Substitutions in a minibinder against a thioredoxin fold protein

The target is a thioredoxin fold domain-containing protein from Verrucomicrobiota: MKAVTYFAAFALSATALVSHAFAEPLQGWSGDLDKALAQAKAEHKAVLVEFTGSDWCPPCKMMRAEVFSKAEFVAAASKNYILVEIDMPKGDKQLAKKNQPTVEKYKVDGFPTVLLLDASGREFSRFYASKYPKTEDFLKHLADELDKKDLD

The starting binder is: QKFWKRFLKYYSDEEFKKFLKELAEKGFSDEEIEMLMSEYFDLKFEGKSEEEIMKKLKEIAEELQQ

A model of the two together, with the target as the first chain:
């Protein structure tokens, strides 16, 4: 595992041209919600959880290609949010089994769904990701929801 | 309502939207249309050019019609 990540990606010198394996979260995203909540608390941030079906869900694939994989999105969103990907692939039953309890806990009933959590894990927003298919609109929505949370 | 029909209302690439509408006019099922959409976004994620993507999609569509 570690040897695969020893800048093997940098050895290709063109990260923007490299297809990412679906077994790992996107660059800048965590697959571990508990660690993300601890990080959010330490960094005084919220948490964005994206529930996705990376290998079967067409709107999920659109959001990955157009928004969530983009460095500009990750850089801007990470200012106030720890980013978490909860993937439910059909082609990786071990990963789907690992993530199923989280899908059930938050009662996620469709994909792609985004939850916004405070650092204690309390949900303050929920929406289908594909409602905001452009990065600038998505980022504006994230800022608006955080502002609403801070007024509550 | 199927994702591809909602997609037509908000996606900005008019050439791709026209392609999807043409598939529907030719009698492709919702499932076939969304499979081609899945391929489109997979190839975009892989960094393929729009030209390469559309060429591939047209080939797949032709194979489906046989």
């Amino acid at each position: 595992m570690k040897a695969v990540t020893y800048f093997a990606a940098f050895a290709l010198s063109a990260t923007a041209l490299v297809s990412h394996a679906f077994a790992e979260p996107l660059q800048g995203w965590s697959g571990d919600l508990d660690k993300a909540l601890a990080q959010a608390k330490a960094e005084h941030k919220a948490v964005l959880v994206e529930f996705t079906g990376s290998d079967w869900c067409p709107p999920c694939k659109m959001m990955r290609a157009e928004v969530f994989s983009k460095a500009e999105f990750v850089a801007a969103a990470s200012k106030n949010y720890i980013l978490v990907e909860i993937d439910m692939p059909k082609g990786d039953k071990q990963l789907a089994k690992k993530n199923q309890p989280t899908v059930e806990k938050y009662k996620v009933d469709g994909f792609p769904t985004v939850l916004l959590l405070d650092a204690s894990g309390r949900e303050f927003s929920r929406f289908y990701a594909s409602k905001y298919p452009k990065t600038e609109d998505f980022l504006k929505h994230l800022a608006d929801e955080l502002d609403k949370k801070d007024l509550d | 309502q199927k994702f591809w029909k909602r997609f037509l209302k908000y996606y900005s690439d008019e050439e791709f939207k026209k392609f999807l509408k043409e598939l529907a006019e030719k009698g492709f099922s919702d499932e076939e249309i969304e499979m081609l959409m899945s391929e489109y976004f997979d190839l975009k994620f892989e960094g393929k050019s729009e030209e390469e993507i559309m060429k591939k999609l047209k080939e797949i569509a032709e194979e489906l019609q046989q």

All structures and outcomes here come from computational prediction, and none has been measured.

1. D13H replaces a binder loop residue that has no lasting contact with the target. Is the mutant predicted to gain or lose affinity relative to the starting design? It gains, and becomes the template for further substitutions. H13 hydrogen-bonds to target E66, and binder Y11 settles against target M62 and P133. Histidine probably suits the acidic E66 better than a like-charged aspartate does.

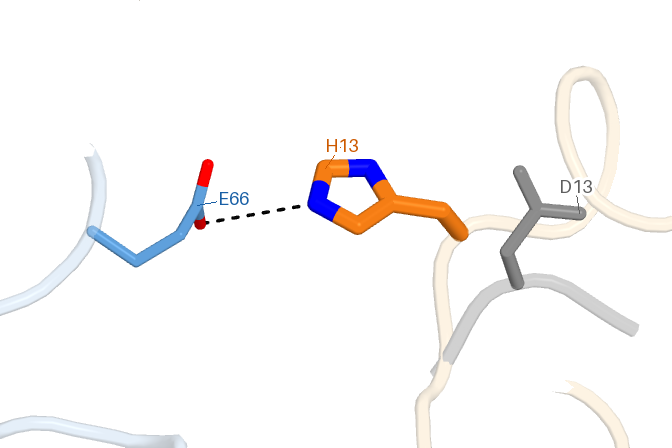
D13H beside target E66, with the old side chain gray, the new one orange and target residues blue. In every panel, a dashed line is a polar contact in that particular model; the description keeps to bonds found in a majority of the models.

2. F45V changes a ring in binder helix 3 that lies against target L26, R64, A65 and S69. Tighter or looser predicted binding? Much looser. V45 reaches only target R64 and A65, while binder Y11 leaves target P133 and binder H13 loses its hydrogen bond. Valine is hydrophobic but seems too short to cover this patch.

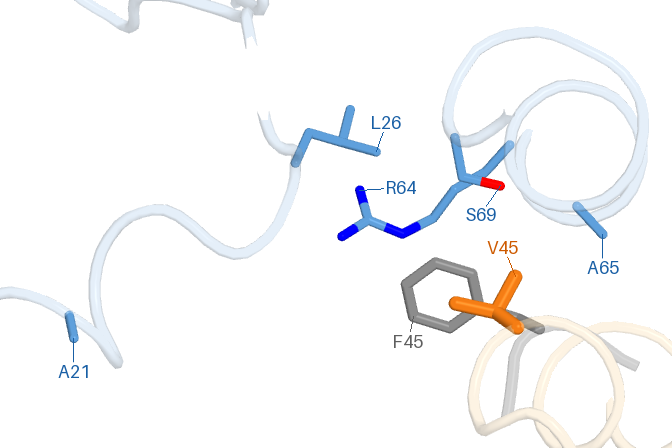
F45V with target A21, L26, R64, A65 and S69.

3. Y10M+S38G changes binder loop residue Y10, which has no stable target contact in the template, and helix 3 residue S38, which touches target K61. Would you keep this mutant or drop it? Keep it; predicted binding improves, and both substitutions enter the template. M10 rests against target P133, G38 only grazes target P58 and K61, and binder E34 now meets P58. Binder Y11 leaves target M62, and the H13 hydrogen bond goes. Flexible methionine may fit the proline better, or glycine may let the helix approach, but neither substitution can be credited separately.

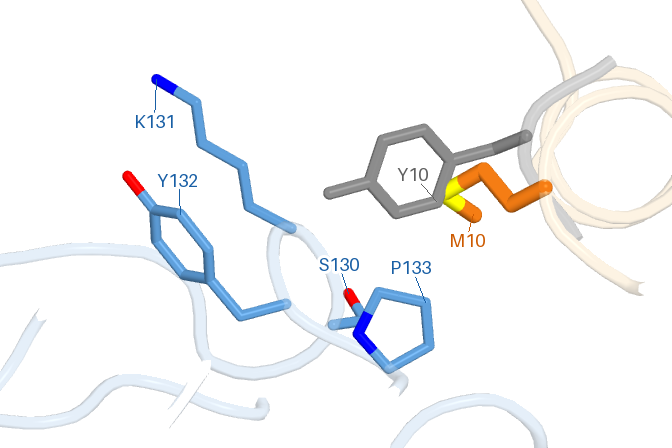
Y10M with target S130, K131, Y132 and P133.

4. F41M+F45A replaces two rings in binder helix 3: F41 covers target K61, M62, A65 and E66, and F45 covers target L26, R64, A65 and S69. Keep, cut, or indifferent? Cut; predicted binding worsens greatly. The binder can no longer be placed reliably on the target. Losing both rings probably removes too much nonpolar surface, though their shares cannot be separated here.

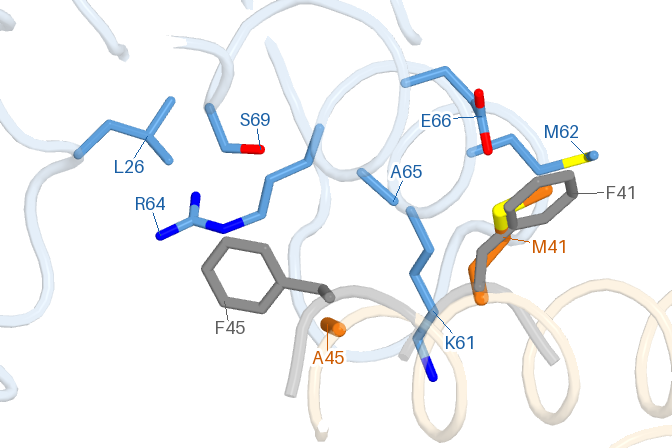
F41M+F45A with target L26, K61, M62, R64, A65, E66 and S69.

5. F45V is now made in the updated template, where binder F45 still spans target L26, R64, A65 and S69. Is this mutant expected to bind worse? Yes, worse. The binder sits differently, and V45 again misses target L26 and S69, which suggests that reach matters in both backgrounds.

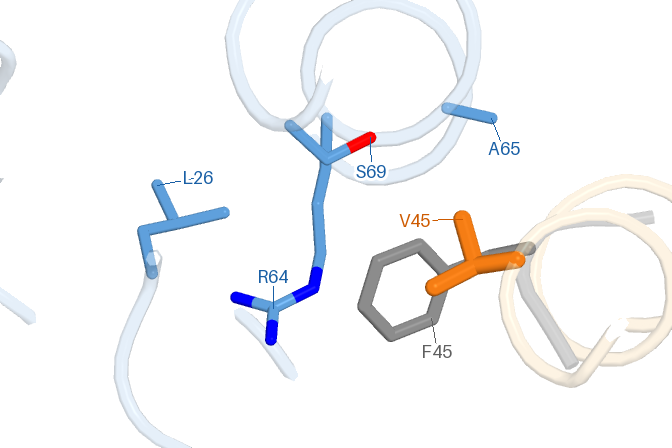
F45V with target L26, R64, A65 and S69.

6. E34W+F41T alters binder helix 3 at E34, which touches target P58, and at F41, which covers target K61, M62, A65 and E66. How would it change the modelled interaction? It would weaken it severely. No dependable binding arrangement emerges. Tryptophan may crowd the proline, or small, polar threonine may leave a gap; either or both could be responsible.

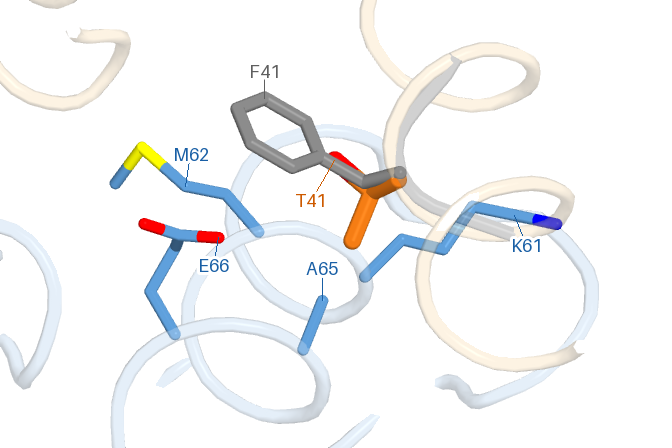
F41T with target K61, M62, A65 and E66, the mutant laid onto the earlier design's pose.

7. F7L changes a ring in binder helix 1 that leans on target M62. Does predicted affinity rise or fall relative to the template? It falls sharply. L7 only brushes M62, the binder moves, and binder F3 comes away from target P58. Aromatic rings pair well with methionine, and this pairing may hold helix 1 in place.

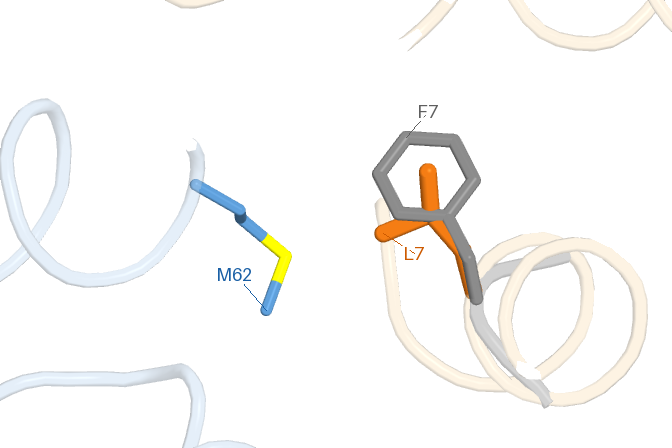
F7L with target M62, the old binder laid onto the new pose.

8. Y11F removes the hydroxyl from a binder loop residue that, in this template, touches and hydrogen-bonds to target E66. Tighter or looser in the prediction? Looser. F11 leaves E66 and makes only faint contact with target K134. The likely cost is the hydrogen bond, which phenylalanine's side chain cannot supply.

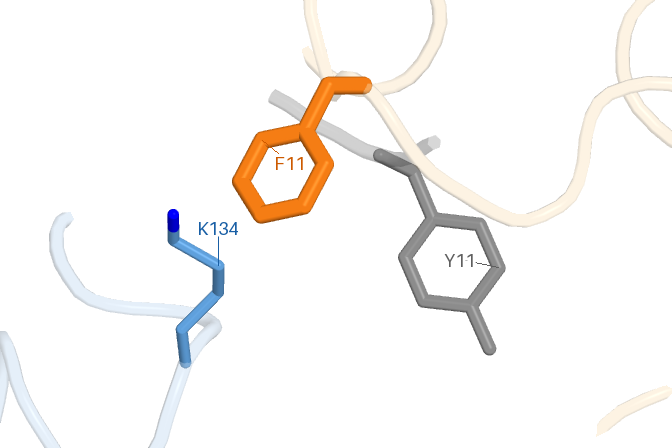
Y11F with target K134, the old binder laid onto the new pose.

9. F41A replaces the binder ring over target K61, M62, A65 and E66 with a methyl group. Would you keep it or drop it? Drop it; predicted binding suffers badly. The binder's position becomes uncertain. One substitution is enough to do this, so F41 appears to be an anchor.

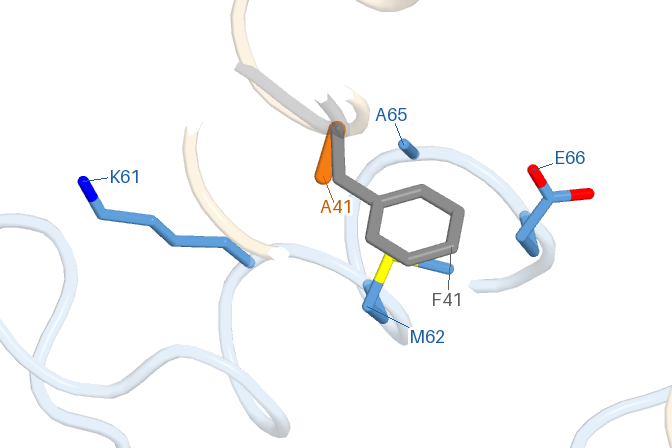
F41A with target K61, M62, A65 and E66.

10. F45H puts a smaller, polar ring where binder F45 meets target L26, R64, A65 and S69. What is your call: keep, cut, or indifferent? Cut; computed binding is far worse. H45 touches target R64 and A65 and hydrogen-bonds to R64, but misses L26 and S69. The new bond apparently cannot make up for the lost hydrophobic coverage.

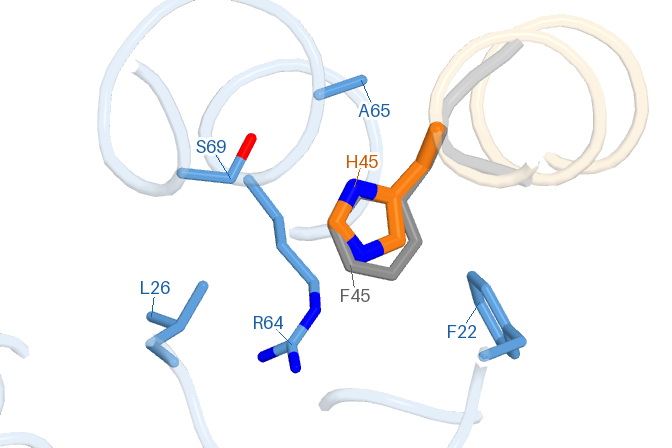
F45H with target F22, L26, R64, A65 and S69.

11. F41W enlarges the binder ring that lies over target K61, M62, A65 and E66. Is the mutant predicted to bind worse? Yes, worse. W41 keeps those contacts and adds a hydrogen bond to target E66, but binder Y11 loses its hold on E66 and binder E34 leaves target P58. The larger ring seems to fit at its neighbors' expense.

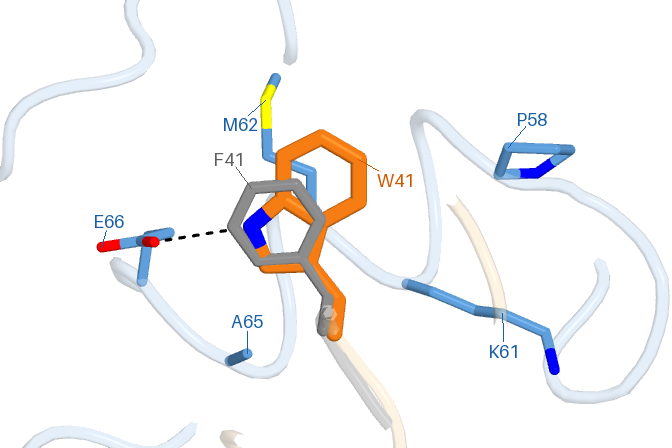
F41W with target P58, K61, M62, A65 and E66.

12. E34A shortens the binder glutamate that touches target P58. What would it do to the predicted interaction? It would weaken it greatly. A34 still touches P58, so the contacts do not explain the loss. Glutamate's charge or length may matter in a less direct way.

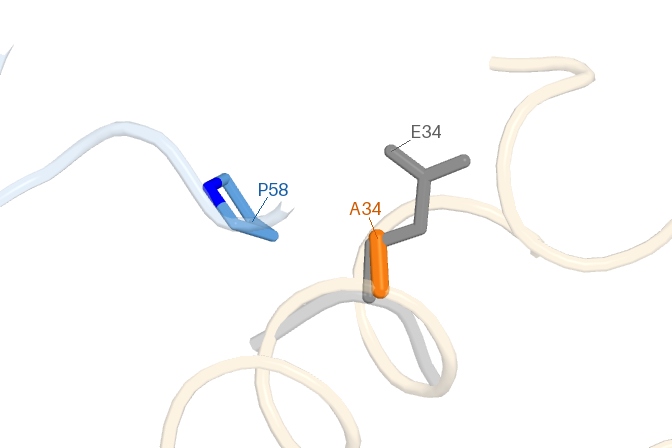
E34A with target P58.

13. F41L puts an aliphatic side chain where binder F41 covers target K61, M62, A65 and E66. Does the mutant gain or lose predicted affinity? It loses a great deal. The prediction finds no convincing placement for the binder. Since tryptophan retained the contacts and leucine and alanine do not, the site probably needs a flat aromatic face.

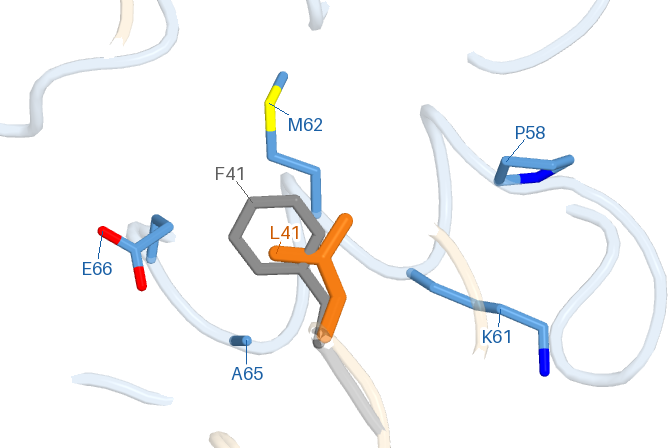
F41L with target P58, K61, M62, A65 and E66, the mutant laid onto the earlier design's pose.

14. E34Y introduces a ring where binder E34 touches target P58. Tighter or looser modelled binding? Far looser. The complex has no well-defined arrangement. Bulk alone cannot explain this position, because alanine also fared poorly; the negative charge that both substitutions remove is one possible factor.

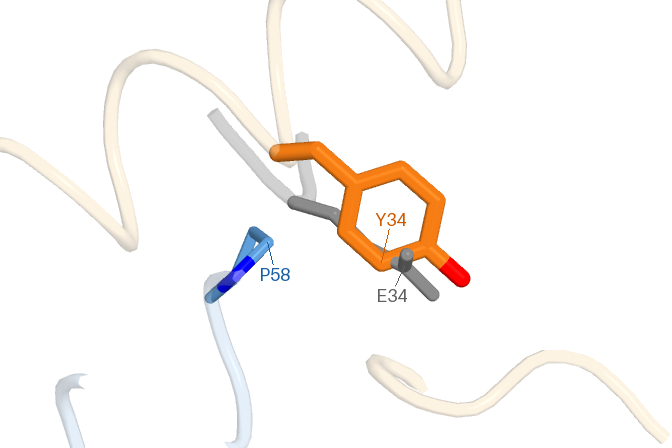
E34Y with target P58.

15. E14P changes a residue at the start of binder helix 2 that makes no persistent target contact. Keep the mutant or drop it? Keep it; predicted binding improves, and it becomes the template. P14 also stays clear of the target, but binder H13 regains its hydrogen bond to target E66 as binder Y11 lets go. Proline is well tolerated at the start of a helix and may steady the adjoining loop.

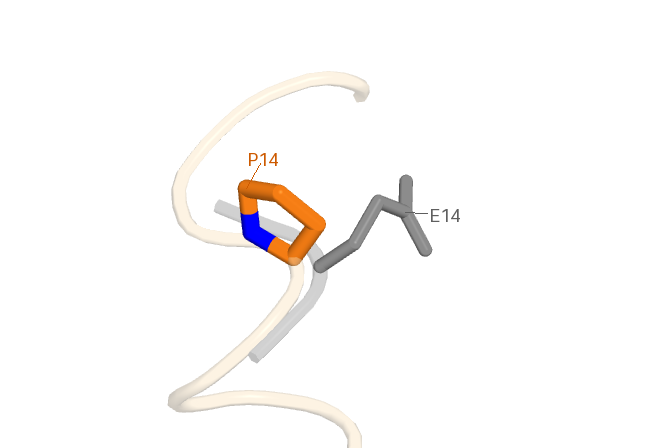
E14P, with no target residue close enough to be drawn.

16. F41W+F45M changes binder F41, over target K61, M62, A65 and E66, and binder F45, over target L26, R64, A65 and S69. Keep, cut, or indifferent? Cut; predicted binding is much worse. W41 touches the same residues, while M45 misses target L26. The H13 hydrogen bond disappears, and binder K44 no longer lies against target E66. Crowding at 41 and thinner coverage at 45 may both contribute.

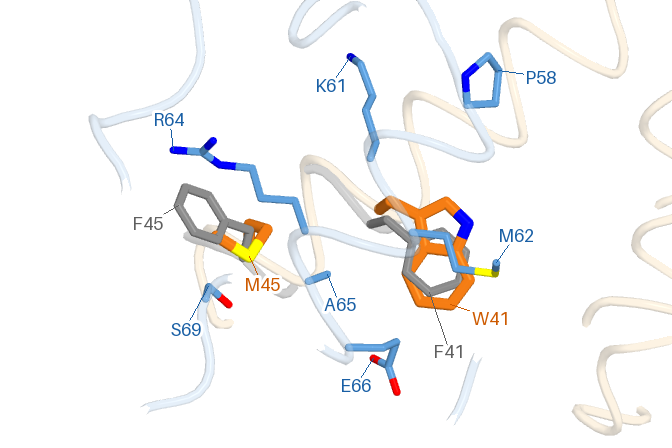
F41W+F45M with target P58, K61, M62, R64, A65, E66 and S69.

The best design carries Y10M+D13H+E14P+S38G, has a confidently modelled interface, and is predicted to bind far better than the start: QKFWKRFLKMYSHPEFKKFLKELAEKGFSDEEIEMLMGEYFDLKFEGKSEEEIMKKLKEIAEELQQ

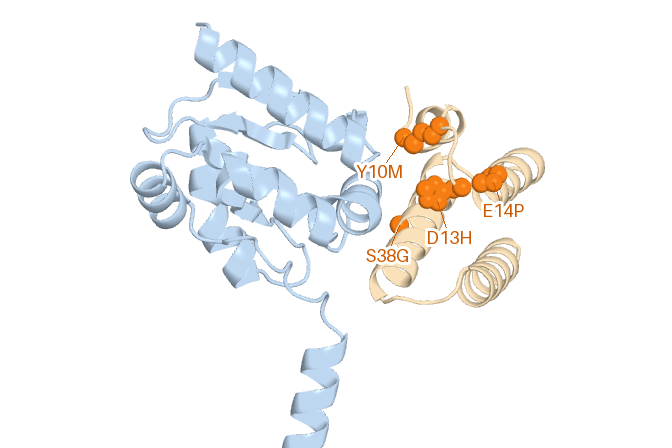
The whole final complex, target pale blue and binder pale orange, with side chains that differ from the start as orange spheres.

The predictions favor a binder that lays phenylalanines along the target's helical surface. Binder F41 covers target K61, M62, A65 and E66, while binder F45 covers target R64, A65 and S69 and reaches L26, which valine, histidine and methionine miss. From binder helix 1, F7 rests on target M62, alongside F3, which also touches target P58 and P59 but was never varied. Binder M10 adds nonpolar contact with target M62 and P133, although its gain came together with G38.

Around this core, the predictions favor a hydrogen-bond donor for target E66, supplied finally by binder H13, with proline beside it at 14. Glutamate is preferred at binder position 34, for reasons that remain unclear. Binder D42 forms salt bridges with target K61 and R64, and binder K44 with target E66, though neither position was tested. The changes to avoid are shrinking the rings at binder positions 7, 41 and 45, enlarging the one at 41, replacing E34, and trading a well-fitting phenylalanine for an extra hydrogen bond.